Biochemist: The target is the NID domain of mouse N-myc-interactor: RSAVITFVETGVVDKILKKKTYPLYMNQKCHSVAVSPCIERCLEKYQVFSAVSKKTVLLTGLEGIPVDEETGEDLLNIHFQRKNNGGGEVEV

The starting binder is a nanobody, numbered sequentially along its chain: QLQLVESGGGLVQAGGSMRLSCAASGTFTPALMGWHRQAPGKQRELVAKILGGTIEYDDSVKGRFTISRDNTKNTVYLQMNSLKVEDTAVYYCAAIVDGYNGGRYWGQGTQVTVSS

The two are predicted to dock like this:
């Protein structure tokens, strides 16, 4: 199971990617969330290229989070908007 | 410790307006606040939520409902305009607290009834 988070500013991704995993706390438990670069497919001059996204990260390791999907997504968005985690404003 | 107290529900005629309020109190400051509703015989569904400057609405209420938040009072508001009979439901305030005691918290709910 995976999700993506897209940030408003490009510099946030570089800060987030300094760690491979982040603790997500909920219901008095800690769940490790893996973060990796998000690869985008781009079309330029009628050719498709793969490039590392400057604004989006890939989240994995989301299996077994003990809350409903909506609550989990809300907690992930809250977590990665916090500046002490390297995060910032997130696009909807 | 987080408690959510809703106010503002009641009976309104179709086409009318109503404003709901929800005050958060306790030792935790919620990061996200919002509203869900549950109509008779249906599952509870998202109406609107607000996190920082980011707002999300269910498609069924876009353009009619407006969510706002006063962070100094930890209070979220839902302005409901152009109400329809299908908006009849129990409206629940919701909040998300992150961290060790994190999770989703619910208010007791307030009945909104839209009559034709």
């Amino acid at each position: 199971r995976s999700a993506v988070i897209t940030f408003v500013e490009t510099g946030v991704v570089d800060k987030i990617l300094k760690k491979k995993t982040y603790p997500l706390y909920m219901n008095q438990k800690c769940h490790s969330v893996a973060v990796s670069p998000c690869i985008e497919r781009c079309l330029e001059k009628y050719q498709v290229f793969s490039a590392v996204s400057k604004k989006t990260v890939l989240l994995t390791g989301l299996e077994g989070i003990p809350v409903d999907e909506e609550t989990g997504e809300d907690l992930l968005n809250i977590h990665f908007q916090r500046k002490n985690n390297g995060g910032g404003e997130v696009e909807v | 410790q987080l408690q959510l107290v809703e106010s503002g529900g009641g009976l309104v005629q179709a086409g009318g307006s109503m404003r709901l309020s929800c005050a958060a109190s306790g030792t935790f400051t919620p990061a996200l606040m919002g509203w869900h509703r549950q109509a008779p015989g249906k599952q509870r569904e998202l109406v609107a939520k607000i996190l920082g400057g980011t707002i999300e609405y269910d498609d069924s209420v876009k353009g009619r409902f407006t969510i706002s938040r006063d962070n100094t009072k930890n209070t979220v508001y839902l302005q409901m305009n152009s109400l329809k009979v299908e908006d009849t439901a129990v409206y629940y305030c919701a909040a998300i607290v992150d961290g060790y005691n994190g999770g989703r918290y619910w208010g007791q709910g307030t009945q909104v009834t839209v009559s034709s």

Structural biologist: All structures and binding outcomes here are computed predictions, not laboratory measurements.

Biochemist: If we put proline in place of the binder's Tyr100, should we expect an improvement?

Structural biologist: No, expect no meaningful change. This CDR3 residue keeps its backbone hydrogen bond to target Gln28. The tyrosine's packing there disappears, as does a hydrogen bond from binder Asn101, so neither seems to contribute much. The starting sequence remains the working design.

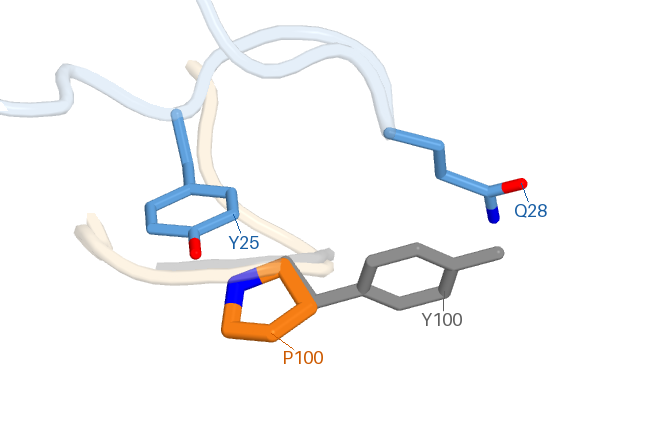
Proline in place of Tyr100, with the old side chain gray, the new one orange, and target Tyr25 and Gln28 blue. Each close-up shows one of several predicted models, with close polar atoms joined by dashes; the text goes by what most predictions agree on, which may be fewer bonds.

Biochemist: Tell me whether arginine in place of Leu32 affects binding.

Structural biologist: It seems to: predicted binding weakens. The CDR1 leucine rests against Asp74 on a target helix. Arginine might in principle pair with that acid, but the mutant cannot be placed reliably, so the cause is uncertain. Leucine stays.

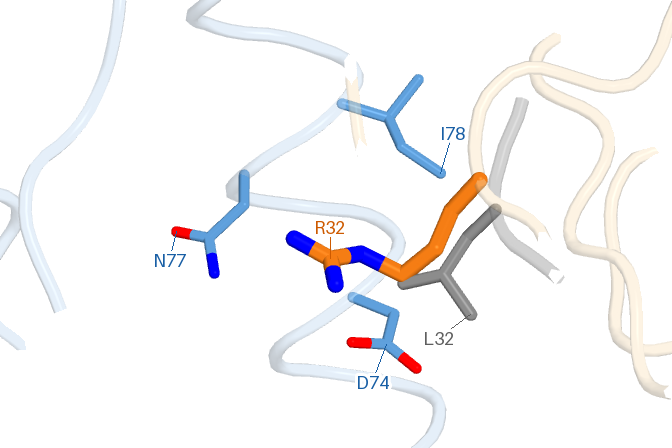
Arginine in place of Leu32, with target Asp74, Asn77 and Ile78.

Biochemist: Gain, loss or no change from arginine in place of Thr54, proline in place of Tyr100, and tyrosines in place of Asp98 and Gly102?

Structural biologist: A predicted loss. In CDR2, Arg54 hydrogen-bonds to target Asn77. In CDR3, Tyr98 trades a salt bridge with target Arg82 for broad packing, and Tyr102 reaches target Thr71 and Leu75. Binder Arg104 and Ile96 lose their respective packing on those two residues, so the rings may crowd out useful contacts. No single mutation can be blamed, and none is kept.

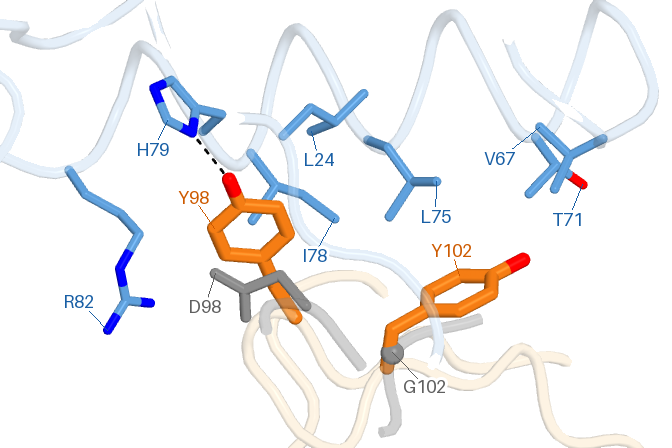
Tyrosines in place of Asp98 and Gly102, with target Leu24, Val67, Thr71, Leu75, Ile78, His79 and Arg82.

Biochemist: With arginine in place of Glu56, how does the binder compare with the working design?

Structural biologist: It is predicted to bind better. The CDR2 glutamate has no lasting contact, whereas arginine lies against target Val92 and hydrogen-bonds to its backbone. Binder Leu51 also reaches Val92, while binder Gly53 and Thr54 engage target Glu89. A positive charge probably suits this acidic stretch better than a negative one. Arg56 joins the working design.

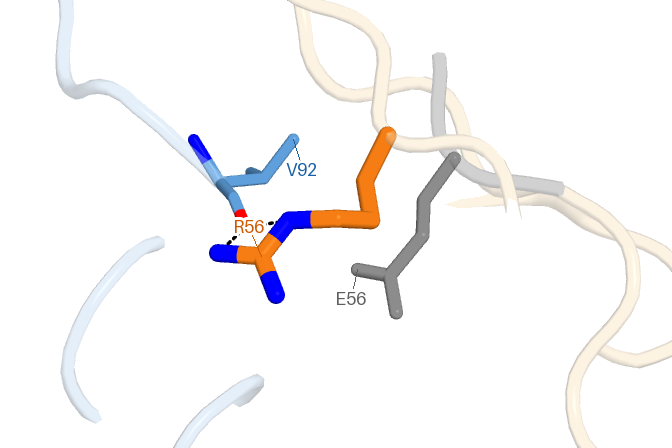
Arginine in place of Glu56, with target Val92.

Biochemist: Characterise the outcome of alanine in place of Gly102.

Structural biologist: Unchanged binding, as modelled. The glycine only grazes target Asn27, and alanine's methyl group finds the hydrophobic target Leu75. Meanwhile CDR2 loses contacts with target Glu89 and Glu91, perhaps cancelling any benefit. The mutation is set aside.

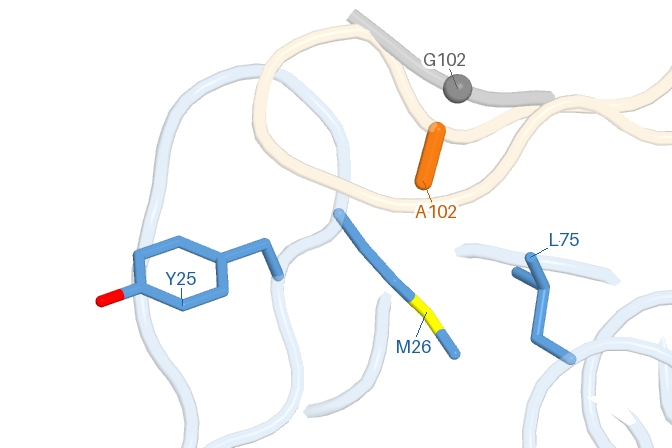
Alanine in place of Gly102, with target Tyr25, Met26 and Leu75.

Biochemist: Take phenylalanine in place of Lys49, isoleucine in place of Leu51, serine in place of Gly102 and tyrosine in place of Arg104. Should I expect binding to stay intact or change?

Structural biologist: Expect a large change for the worse, with no dependable bound arrangement. In the working design, Lys49 pairs with target Asp74, Arg104 pairs with target Glu70 and Asp74, and Leu51 sits against the same helix. Removing both positive charges from this acidic patch is a plausible cause, though the mutations aren't separated. All are dropped.

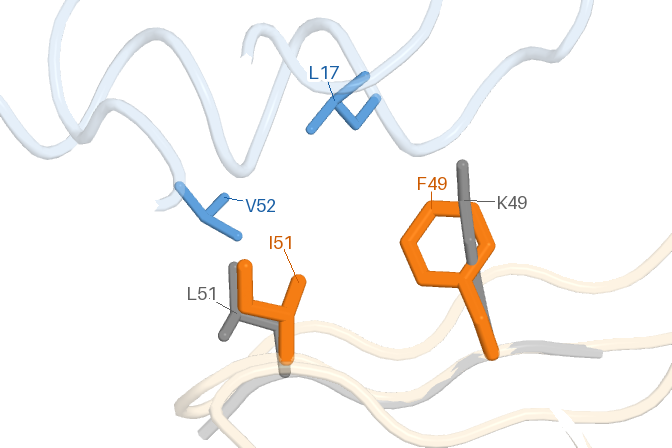
Isoleucine in place of Leu51 and phenylalanine in place of Lys49, with the old binder laid onto the new pose and target Leu17 and Val52 drawn.

Biochemist: Should we expect improvement from asparagine in place of Leu51, tyrosines in place of Gly52 and Asp98, and lysine in place of Arg104?

Structural biologist: No, expect about the same. Asn51 exchanges leucine's packing for a hydrogen bond to target Gln81, and Tyr52 only skims the surface. Tyr98 gives up the salt bridge but hydrogen-bonds to target His79 and Asn85. Lys104 still pairs with target Glu70, though not Asp74. These trades apparently balance, and the working design stands.

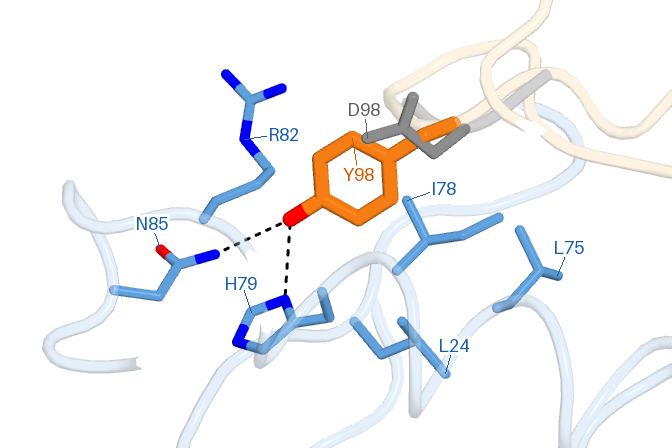
Tyrosine in place of Asp98, with target Leu24, Leu75, Ile78, His79, Arg82 and Asn85.

Biochemist: Is binding affected by aspartate in place of Gly52, asparagine in place of Thr54, glutamate in place of Arg56 and tyrosine in place of Asp98?

Structural biologist: It doesn't appear to be, in the prediction. CDR2 loosens: Asp52 and Asn54 hardly reach the target, and Glu56 loses arginine's hold on target Val92. Tyr98 again bonds to target His79 and Asn85, and CDR3 gains hydrogen bonds to target Asn27 and Gln28, which may compensate. Nothing is carried forward.

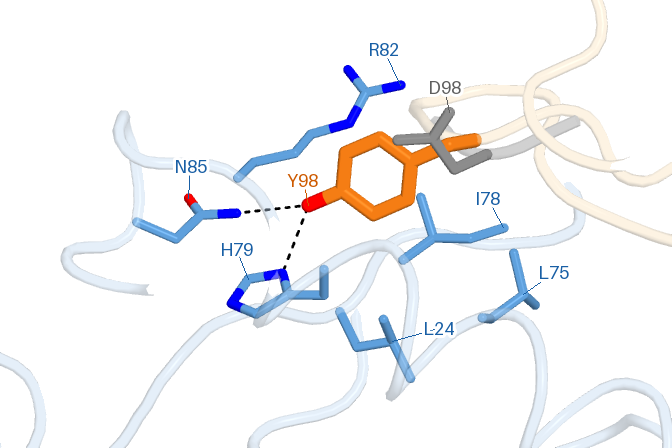
Tyrosine in place of Asp98, shown with target Leu24, Leu75, Ile78, His79, Arg82 and Asn85.

Biochemist: Gain, loss or no change from proline in place of Tyr100, now alongside Arg56?

Structural biologist: No change is predicted. This time both the packing and the backbone hydrogen bond with target Gln28 fade, again suggesting that this contact is dispensable. Tyr100 stays.

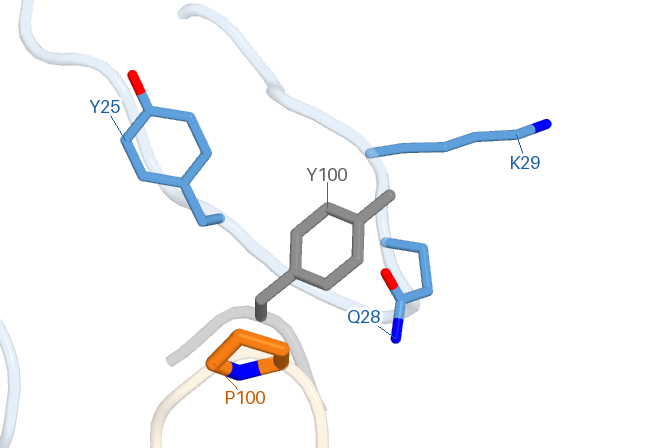
Proline in place of Tyr100, with target Tyr25, Gln28 and Lys29.

Biochemist: How does the binder compare with the working design once it has phenylalanine in place of Val97?

Structural biologist: It is predicted to bind slightly better, though the contacts don't explain why. The CDR3 valine merely brushes target Leu75, phenylalanine has no persistent target contact, and binder Asp98 and Tyr100 lose some packing. Phe97 is carried forward.

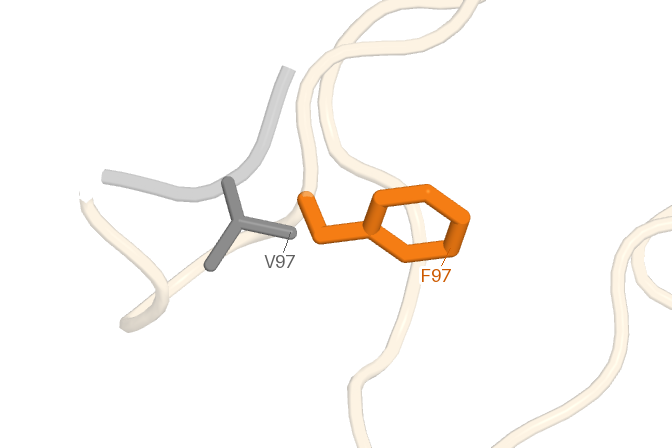
Phenylalanine in place of Val97, with no target residue close enough to draw.

Biochemist: Characterise a step with serine in place of Thr54, valine in place of Ile96, glycine in place of Tyr100 and alanine in place of Gly102.

Structural biologist: Slightly improved binding, as computed. Ser54 preserves threonine's hydrogen bonds to the backbone of target Val90 and Val92, and Val96 covers target Asp74, Leu75 and Ile78 as isoleucine does. Gly100 sheds a ring that by now has no stable partner. Ala102 adds packing against target Met26 and a backbone hydrogen bond to Asn27. Credit belongs to the group, and all four join the working design.

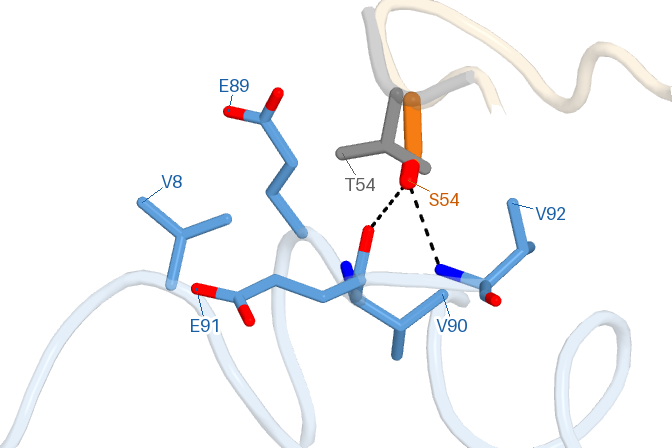
Serine in place of Thr54, with target Val8, Glu89, Val90, Glu91 and Val92.

Biochemist: If we introduce phenylalanine in place of Ala31, should the binder improve?

Structural biologist: No, expect no real difference. Either CDR1 side chain leans on target Ile78, and the larger ring finds no additional partner. Alanine stays.

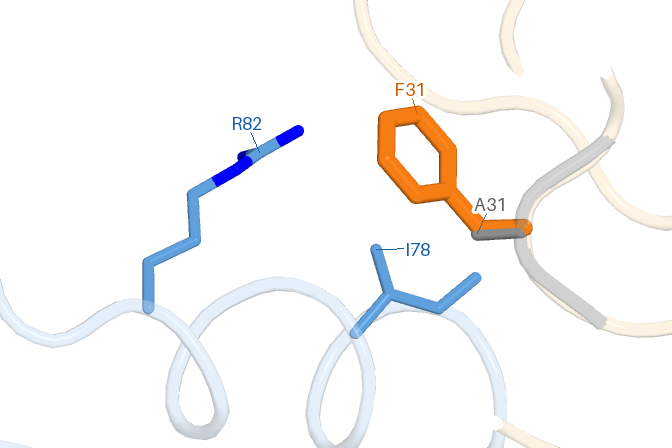
Phenylalanine in place of Ala31, with target Ile78 and Arg82.

Biochemist: Tell me whether aspartate in place of Gly53 affects binding.

Structural biologist: Not according to the prediction. The CDR2 glycine scarcely meets target Glu89, and aspartate brings a like charge close to it. Any repulsion may be weak, or offset as binder Arg104 regains its salt bridge to target Glu70. Glycine is retained.

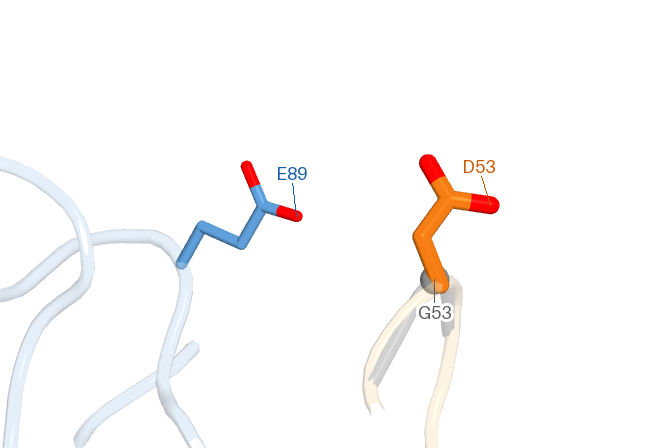
Aspartate in place of Gly53, with target Glu89.

Biochemist: Gain, loss or no change from aspartate in place of Phe28, lysine in place of Arg56, tyrosine in place of Asp98 and proline in place of Gly100?

Structural biologist: No predicted change. Binder position 28, in CDR1, has no lasting contact either way, and position 100 stays marginal. Lys56 still touches target Val92 but lacks arginine's hydrogen bond. Tyr98 swaps the salt bridge for wider packing, including target Met26, Leu75 and His79, yet the set brings no net benefit and isn't kept.

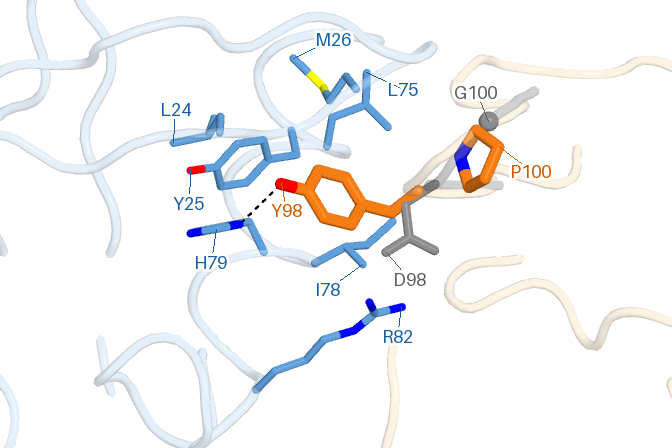
Tyrosine in place of Asp98 and proline in place of Gly100, with target Leu24, Tyr25, Met26, Leu75, Ile78, His79 and Arg82.

Biochemist: With isoleucine in place of Ser54, how does the binder compare with the working design?

Structural biologist: It is predicted to bind worse. Isoleucine lies against target Glu89 and Val90, but the hydrogen bonds to the backbone of target Val90 and Val92 vanish. Exposed backbone offers polar partners that a hydrocarbon side chain cannot satisfy, which probably explains the decline. Serine stays.

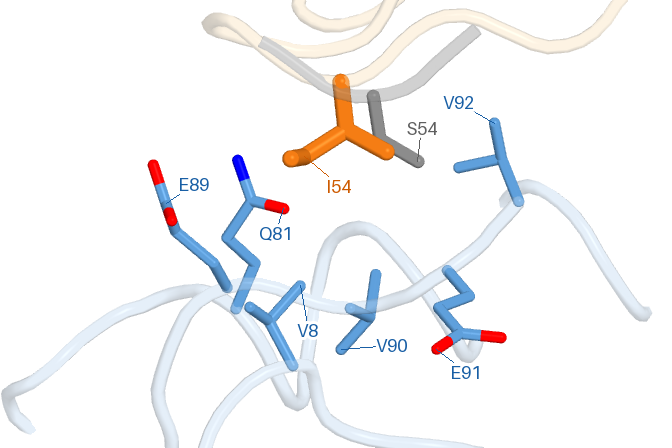
Isoleucine in place of Ser54, with target Val8, Gln81, Glu89, Val90, Glu91 and Val92.

Biochemist: Characterise the outcome of phenylalanine in place of Ser54.

Structural biologist: Impaired binding, as modelled. The ring settles on target Glu91 and Val92, but the same hydrogen bonds go, and binder His36 loses its packing against target Glu70. Hydrophobic contact again seems a poor substitute for a small hydroxyl group, so serine remains.

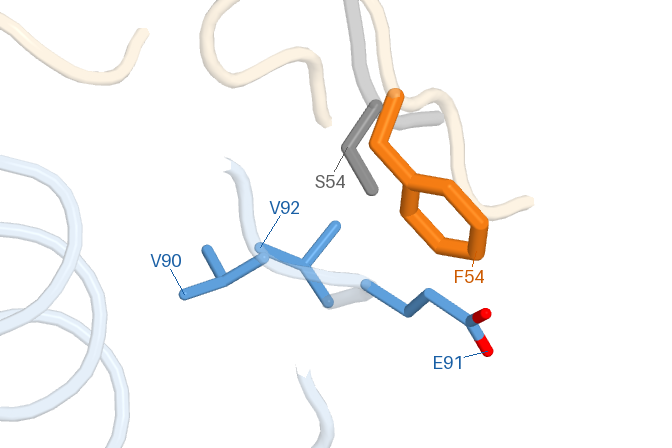
Phenylalanine in place of Ser54, with target Val90, Glu91 and Val92.

Biochemist: Should I expect isoleucine in place of Ala31 to leave binding intact, or change it?

Structural biologist: Expect it to stay intact. Isoleucine meets target Ile78 just as alanine does. Binder Asn101 gains a hydrogen bond to target Asn27, and binder Arg104 a salt bridge to target Glu70, without evident benefit. The mutation isn't adopted.

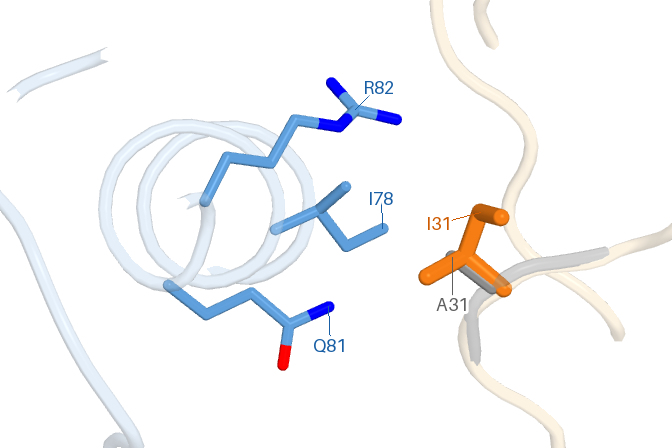
Isoleucine in place of Ala31, with target Ile78, Gln81 and Arg82.

Biochemist: Which design comes out best overall?

Structural biologist: The one carrying Ser54, Arg56, Val96, Phe97, Gly100 and Ala102: QLQLVESGGGLVQAGGSMRLSCAASGTFTPALMGWHRQAPGKQRELVAKILGGSIRYDDSVKGRFTISRDNTKNTVYLQMNSLKVEDTAVYYCAAVFDGGNAGRYWGQGTQVTVSS

It is predicted to bind far better than the starting nanobody, with moderate confidence in the modelled interface.

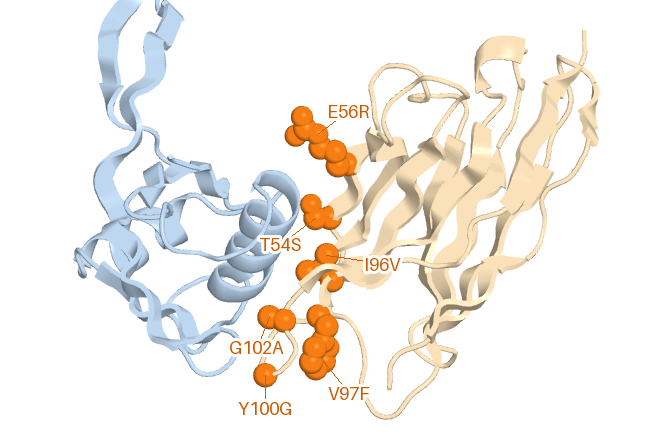
The whole final complex, with the target pale blue, the binder pale orange and side chains that differ from the start as orange spheres.

Biochemist: So what does this target want from a binder?

Structural biologist: The predictions favor positive side chains at binder positions 49 and 104, facing the target's acidic Glu70 and Asp74 patch, with framework His36 hydrogen-bonding to Glu70. Hydrophobic binder residues Ala31, Leu32, Leu51 and Val96 surround target Ile78, and extra bulk at 31 adds nothing. Binder Asp98 pairs with target Arg82, small Ala102 fits against target Met26, and position 100 needs no ring.

Along target Glu89 to Val92, they favor hydrogen bonds to the backbone, from a small hydroxyl side chain at binder position 54 and arginine at 56. They argue against bulky hydrophobic residues at 54 and arginine at 32. Less certainly, because those mutations come in groups, they also disfavor tyrosines at both 98 and 102, and removing the positive charges at 49 and 104 together.